Q: The target is the lysozyme inhibitor LprI N-terminal domain-containing protein from Sphingomonas sp. Leaf17.

Target sequence: MTAETTRRALLGAMATAPAGLVATPAFAAASSGIEASFTEWKAARKACDTATEGWEDDHPGWKRMSDAEDIILDTRLTGARVAEMRLWIGLAFNADTTRQCEAIWSEDFGWMLANVDQFDSSEYRMILAIKALRGEKVA

Starting minibinder: SEGKEALKSFLSIFDDDSKEDAKEFLEELIEKGIKAYAKRNKGKSPEEIKQDERFKKWMVSIISAVLSEFGIDVSPEDLYKALKILLSELEEIQ

The two are predicted to dock like this:
Amino acid sequence: MTAETTRRALLGAMATAPAGLVATPAFAAASSGIEASFTEWKAARKACDTATEGWEDDHPGWKRMSDAEDIILDTRLTGARVAEMRLWIGLAFNADTTRQCEAIWSEDFGWMLANVDQFDSSEYRMILAIKALRGEKVA
Amino acid sequence: SEGKEALKSFLSIFDDDSKEDAKEFLEELIEKGIKAYAKRNKGKSPEEIKQDERFKKWMVSIISAVLSEFGIDVSPEDLYKALKILLSELEEIQ
């Protein structure tokens, strides 16, 4: 079984959720756990990268970002998608330009791969790891 | 010794001609981690960050995730030991 098969099963479960359940704790948590945490991470990352002023240490966006990171990095779930999320988090450590930041929180892997010469050695190797996880035909 | 074995296993994912580059990869990732952590902890110097236990645990989690995707299973304890060695080496670089 692959991460794609697991994802289809989760989406199917969401579509068949019991009537009257909107964002119920049990179903929403099961289907939205890791993906929702990564969505939160991307949103917090975007807010940080587009802020008009740098965030102070106590800015709640840092906690929002850190809470999502902790969930993704500590999860026992396995699969290519979880692995990819962890690599995106690593890539975000020192994204230097507006376009690099945008590619990360929008998951624009096609742009990342086409522009690898803008990244240093460690970033390049993480990009290659994502390429392998995506099956090499990511362009 | 156990940390070095874990690092050598990770380095062997890259071919033998790239082992120096793989060590450089880890050092670069740690340096970037220090910079990223500093953005959330502006009152701490790089030296204070390197000694910060939360930072070290955070980096162990990231490095473990990277290593795991290349098929290297290293205990958090061994990674922590390896990280301390790499941080002391980075002291000379910075």

A: Every structure and binding outcome here is predicted, not measured.

Q: The first trial is K32I. The binder's Lys32 forms salt bridges with the target's Asp120 and Glu123 and touches Phe93 and Asn94. What happens?

A: Predicted affinity decreases sharply, and no reliable binding arrangement emerges. Isoleucine has no charge to offer those acidic residues, which probably explains the loss.

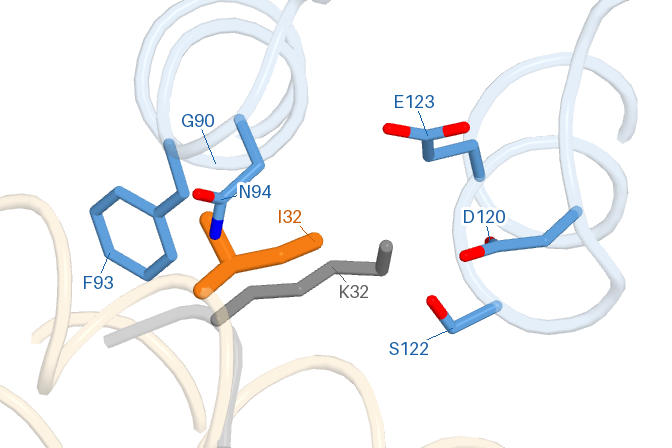
K32I overlaid on the baseline pose near target Asp120 and Glu123, with the old side chain gray, the new one orange and target residues blue. The close-ups each come from a single predicted structure, whose polar contacts are dashed; the text goes by what most predictions agree on, which may be fewer bonds.

Q: What about L29D, where the binder's leucine rests against the target's Phe93 and Met126?

A: It is predicted to be very harmful, leaving no credible complex. Burying a carboxylate against two nonpolar side chains is likely costly.

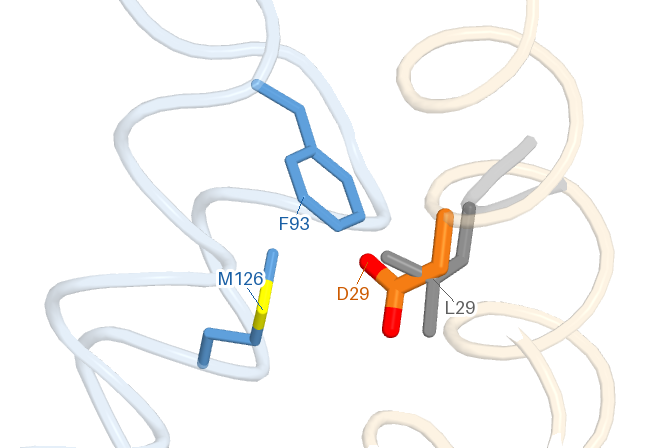
L29D overlaid on the baseline pose, with target Phe93 and Met126.

Q: L29F, K32Y and R40M alter those same positions plus binder Arg40, which touches the target's Trp62, hydrogen-bonds to Ser66 and pairs with Glu69. How do they fare?

A: The set is computed to be strongly unfavorable, and the binder cannot be placed reliably. Lost positive charge or crowding by the new rings could be responsible.

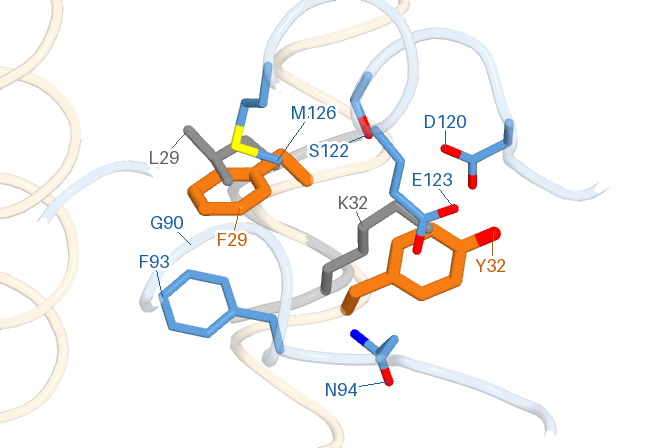
L29F and K32Y overlaid on the baseline pose, near target Phe93, Glu123 and Met126.

Q: Next come K35V, M59L and F70Y. The binder's Lys35 grazes the target's Asn94, Met59 touches Phe93, and Phe70 has no lasting contact.

A: Predicted affinity decreases. Val35 and Leu59 make no stable contact, and Tyr70 only brushes the target's Arg125. Binder Tyr37 and Arg40 gain contact with Phe93, but Leu29 and Lys32 lose it, and Leu29 also leaves Met126. That disturbed packing may be the cost, though no one change can be blamed.

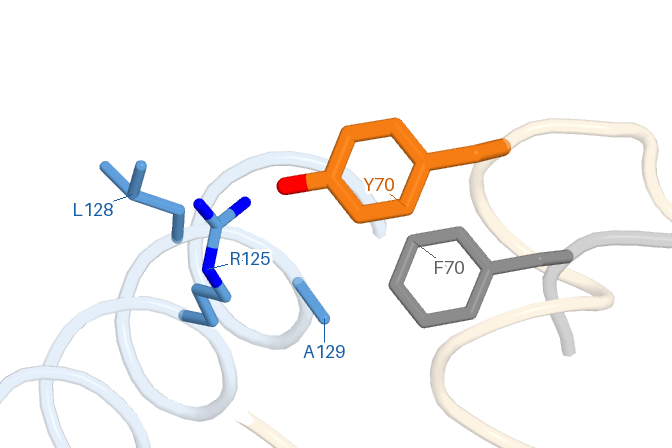
F70Y with target Arg125, Leu128 and Ala129.

Q: And F25G with K35R and M59I? The binder's Phe25 lies against the target's Ser122 and Arg125, while Lys35 and Met59 again face Asn94 and Phe93.

A: Together they are predicted to be very harmful, with no dependable pose. Glycine removes a broad contact surface and tends to destabilize helices, making it a suspect, but it is not isolated here.

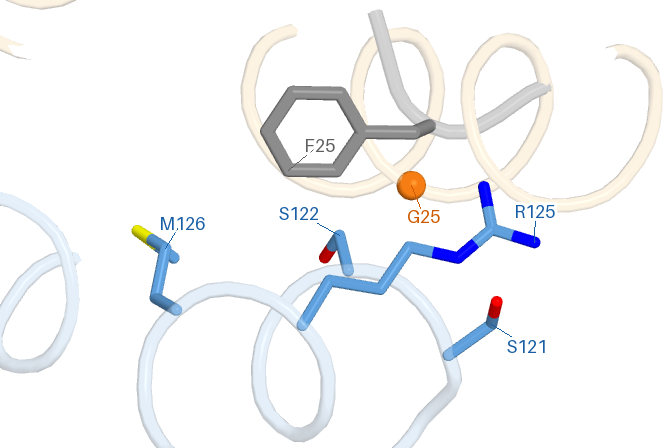
F25G overlaid on the baseline pose, near target Ser122 and Arg125.

Q: What does R40L do alone, replacing the arginine that meets the target's Trp62, Ser66 and Glu69?

A: Predicted affinity decreases steeply, and the model finds no convincing complex. Leucine offers a nonpolar surface but neither a hydrogen bond nor a salt bridge, so those polar interactions appear to matter.

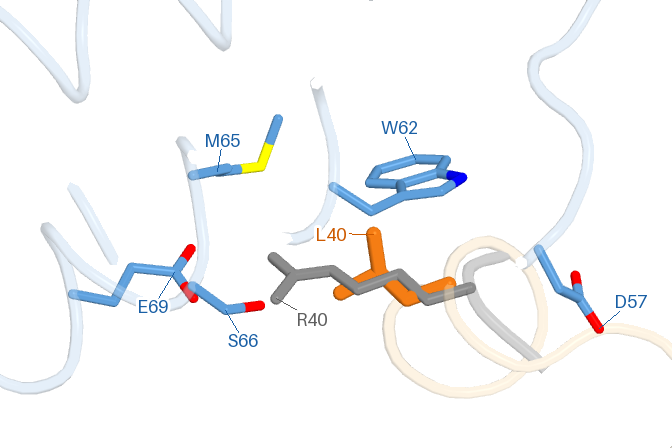
R40L overlaid on the baseline pose, with target Trp62, Ser66 and Glu69.

Q: D21E, R40F and M59F change the binder's Asp21, which pairs with the target's Arg125, along with Arg40 by Glu69 and Met59 by Phe93. What is the result?

A: The combination is computed to be highly unfavorable and yields no trustworthy pose. Losing Arg40 could be enough, so this says little about the other changes.

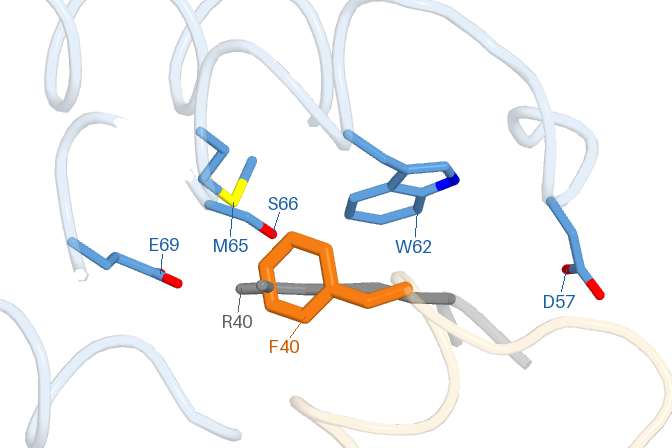
R40F overlaid on the baseline pose, near target Trp62 and Glu69.

Q: How about A65T, at a binder alanine that touches the target's Arg86?

A: Predicted affinity increases, and this becomes the baseline. Thr65 sits against the target's Ala83 and Leu87, where its branched side chain plausibly fills space that alanine cannot. Binder Ser61 also gains a hydrogen bond to Arg86, and Trp58 reaches Glu69.

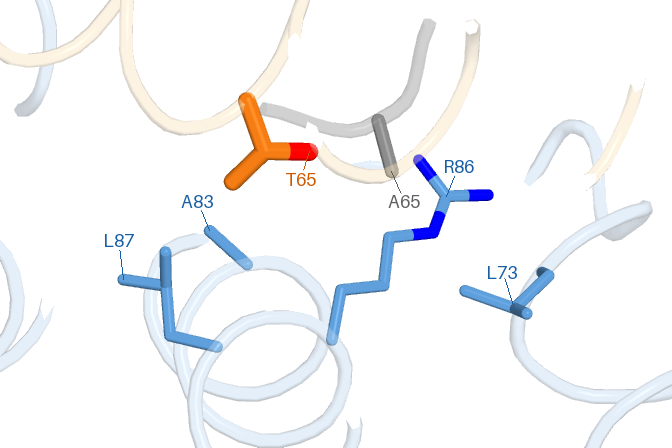
A65T with target Ala83, Arg86 and Leu87.

Q: Now K32Y, R54L and G71A. The binder's Lys32 still pairs with the target's Asp120 and Glu123, Arg54 bonds to Ser66 and pairs with Asp70, and Gly71 makes no regular contact.

A: They are predicted to be severely harmful, and the binder's placement becomes uncertain. Removing positive charges from this acidic surface is a likely cause, though the effects cannot be separated.

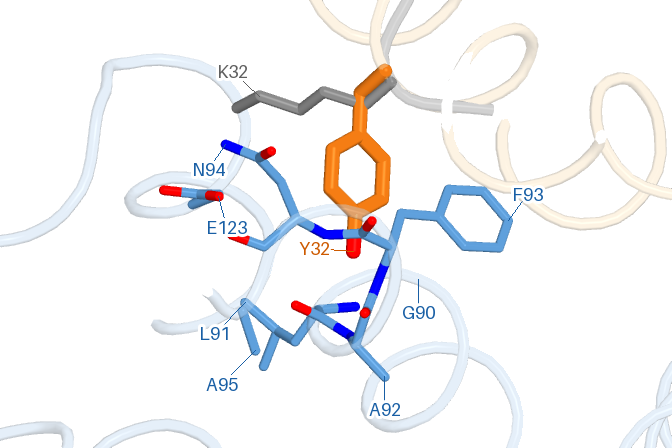
K32Y overlaid on the baseline pose, near target Phe93, Asn94 and Glu123.

Q: What about F70Y by itself? In this baseline, the binder's Phe70 touches the target's Arg125.

A: It is computed to be favorable and joins A65T in the baseline. Tyr70 keeps that contact and adds a hydrogen bond to the Arg125 backbone, the probable source of the gain. The binder repositions, with Trp58 leaving the target's Phe93. A change from an unfavorable set can therefore help alone on another baseline.

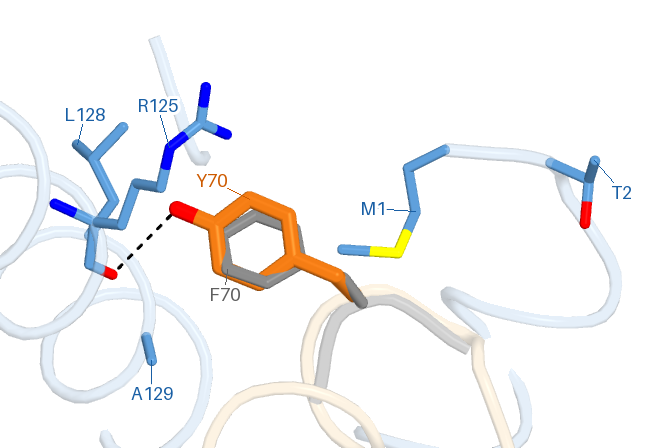
F70Y with target Arg125, Leu128 and Ala129.

Q: F25M replaces the binder's ring against the target's Ser122 and Arg125. What follows?

A: Predicted affinity decreases greatly. Methionine touches the same residues, so those contacts alone do not explain it. The binder moves, and its Lys39 and Arg54 lose close packing with the target's Trp62 and Asp70, respectively. A rigid ring may hold the orientation better than a flexible chain.

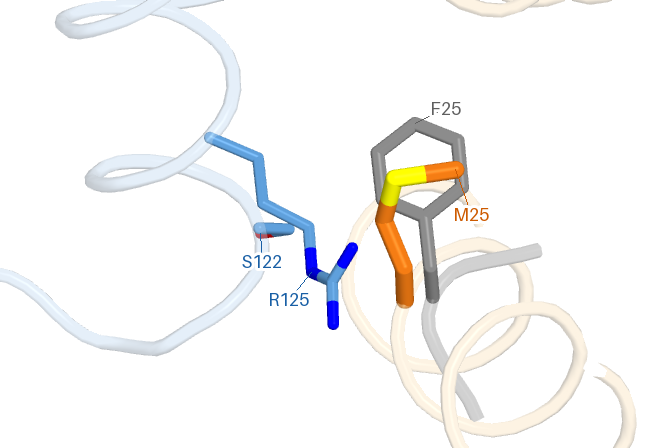
F25M with target Ser122 and Arg125.

Q: And R40Y? The binder's Arg40 now touches the target's Trp62 and Ser66 and pairs with Glu69, but also lies near the positive Arg45.

A: The change is predicted to be very harmful, with no well-defined complex. Any relief from repulsion seems outweighed by losing the salt bridge. Every replacement tried here is uncharged, and none holds up.

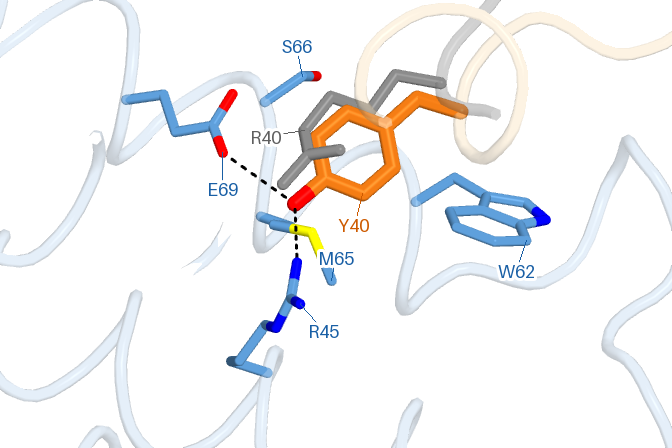
R40Y overlaid on the baseline pose, with target Arg45, Trp62 and Glu69.

Q: Consider M59Q, S61A and Y70F. The binder's Met59 touches the target's Phe93, Ser61 hydrogen-bonds to Arg86 and the Leu73 backbone, and Tyr70 bonds to the Arg125 backbone.

A: This trial is computed to be unfavorable. Gln59 loses contact, Ala61 only skims its partners, and Phe70 touches Arg125 without the bond. The binder shifts and gains salt bridges elsewhere, which apparently do not compensate. The result fits a role for the hydroxyls without isolating either.

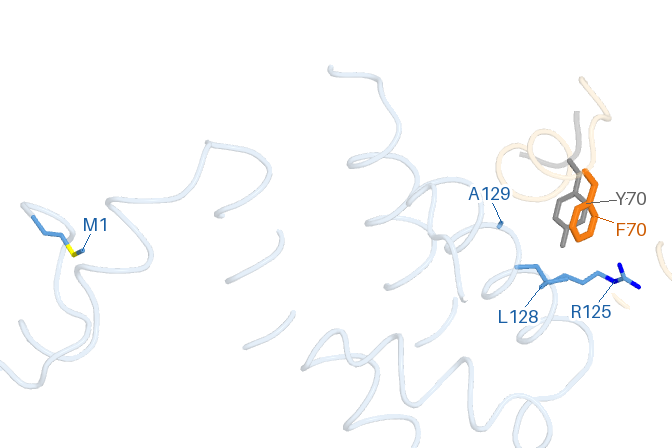
Y70F with target Arg125, Leu128 and Ala129.

Q: What of S68A, at a binder serine with no persistent target contact?

A: It is predicted to be harmless but brings no gain, so the baseline keeps serine. Alanine makes no contact either, presumably leaving the interface much as it was.

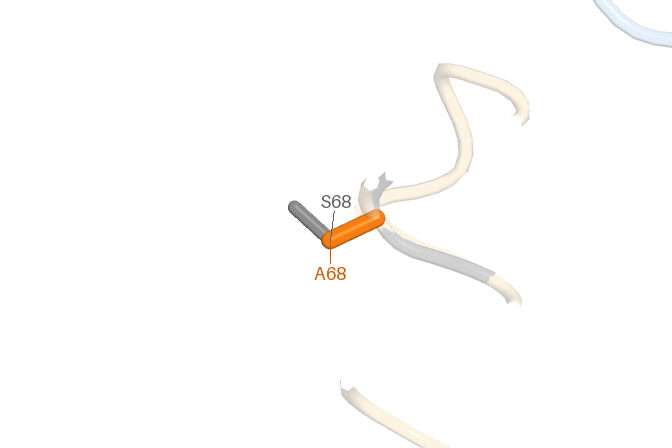
S68A with the old binder overlaid on the new pose and no target residue close enough to draw.

Q: How does R54L do alone? The binder's Arg54 hydrogen-bonds to the target's Ser66 and forms a salt bridge with Asp70.

A: Predicted affinity decreases substantially. Leu54 holds no contact with the target, and binder Lys39 loses Trp62. This site seems to need arginine's reach and charge.

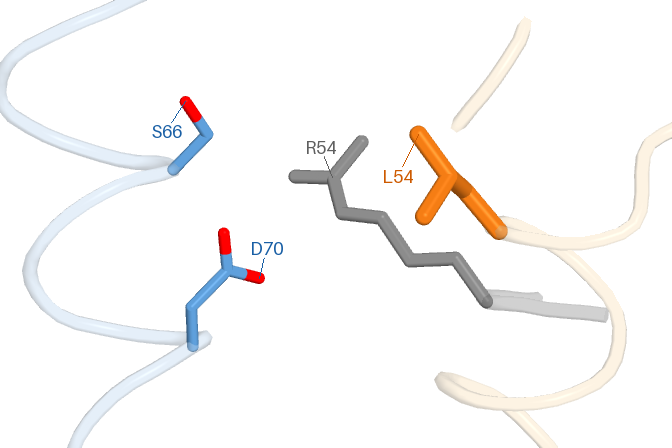
R54L with target Ser66 and Asp70.

Q: T65S removes a methyl group from the binder threonine beside the target's Ala83 and Leu87. What is the effect?

A: It is computed to be strongly unfavorable. Ser65 touches Ala83 and Arg86 but not Leu87. The binder shifts, separating its Ile62 from the target's Leu73 and its Val66 from Met126. Since serine keeps the hydroxyl, threonine's advantage probably lies in the methyl.

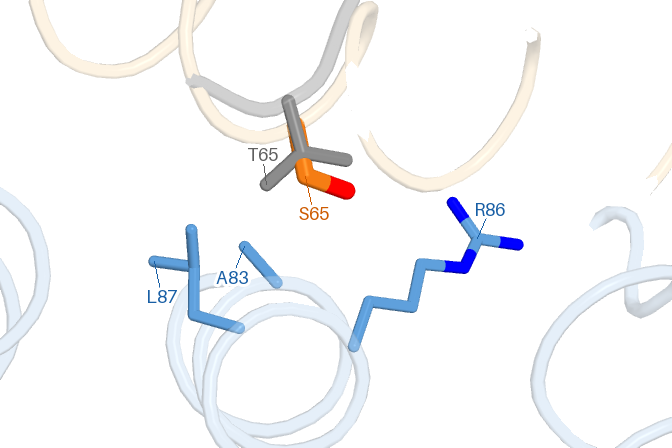
T65S with target Ala83, Arg86 and Leu87.

Q: Take E28Y, K42R and E69R. The binder's Glu28 bonds to the target's Ser122 backbone near the like-charged Asp120, Lys42 touches Asp57, and the binder's Glu69 lies along Ala129 and Leu133.

A: The group is predicted to be very harmful, and no secure pose results. The larger side chains may fit poorly, but the contacts do not reveal which is responsible.

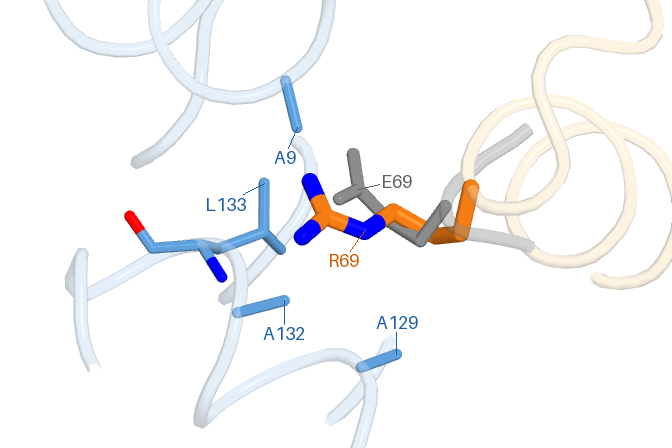
E69R overlaid on the baseline pose, near target Ala129 and Leu133.

Q: What happens with Y70I, given that the binder's tyrosine lies against the target's Arg125 and bonds to its backbone?

A: Predicted affinity decreases sharply. Ile70 falls out of contact, the binder moves, and its Leu29 loses the target's Met126. Comparing the residues tried here suggests that the ring supplies reach and the hydroxyl adds an anchor.

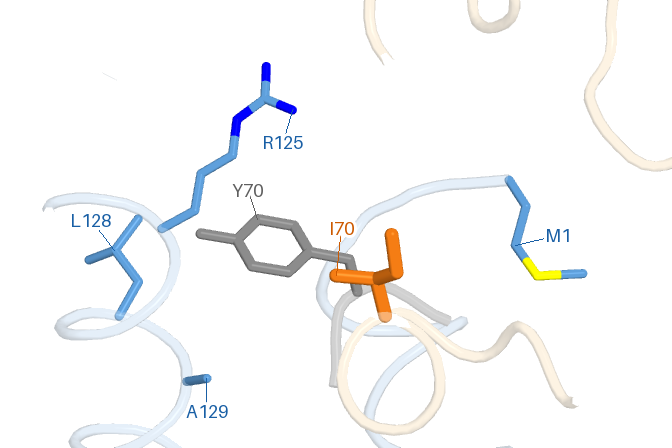
Y70I with target Arg125, Leu128 and Ala129.

Q: And G33A, A36S and W58K? The binder's Gly33 grazes the target's Phe93, Ala36 touches it, and Trp58 contacts Glu69 and Leu73 while hydrogen-bonding to Asp70.

A: They are predicted to be helpful, and all enter the baseline. Ala33 and Ser36 both rest on Phe93. Lys58 forms salt bridges with the target's Glu69 and Asp70, bonds to the Ser66 backbone, and lies along Leu73 and Phe93. As the binder resettles, its Lys32 also pairs with the target's Asp96. Better charge matching and closer packing are plausible reasons, but no single change can take the credit.

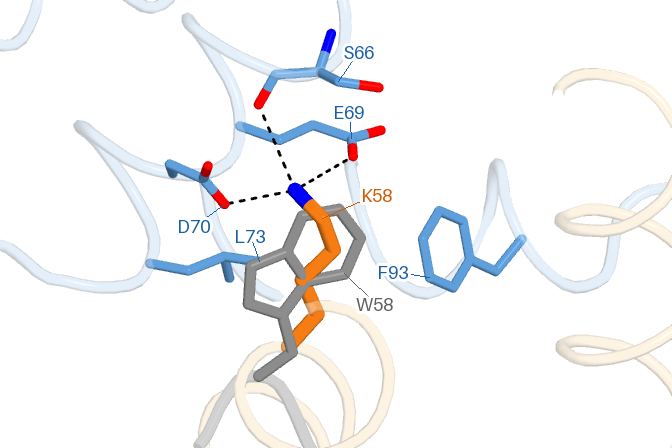
W58K with target Ser66, Glu69, Asp70, Leu73 and Phe93.

Q: Which design is best overall?

A: The one carrying G33A, A36S, W58K, A65T and F70Y. Its predicted affinity is far higher than the starting design's, and its interface is modelled with confidence.

Final sequence: SEGKEALKSFLSIFDDDSKEDAKEFLEELIEKAIKSYAKRNKGKSPEEIKQDERFKKKMVSIISTVLSEYGIDVSPEDLYKALKILLSELEEIQ

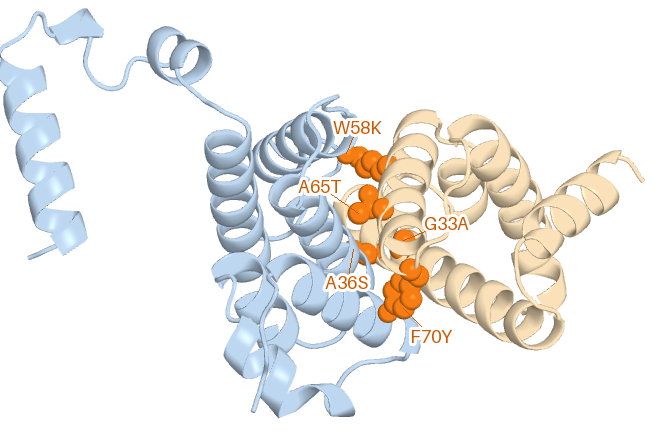
The whole final complex, with the target pale blue, the binder pale orange and side chains that differ from the start as orange spheres.

Q: What does this target want from a binder?

A: The predictions favor long, positive side chains at its acidic patches: binder Lys32 for the target's Asp96, Asp120 and Glu123, Arg40 for Glu69, and Arg54 for Asp67 and Asp70. Lys58 suits the same pattern, though it is only tested alongside other changes.

They also favor close packing on the target's Leu73, Leu87, Phe93 and Met126, supplied by binder Leu29, Ile62, Thr65 and Val66, with small residues at 33 and 36. Beside the target's Arg125, they prefer aromatic rings: phenylalanine at binder position 25 and tyrosine at 70.

The changes to avoid, by these predictions, are removing the charge at binder positions 32, 40 or 54, placing an acid at 29, trimming Thr65 to serine, and replacing the rings at 25 or 70 with nonaromatic side chains.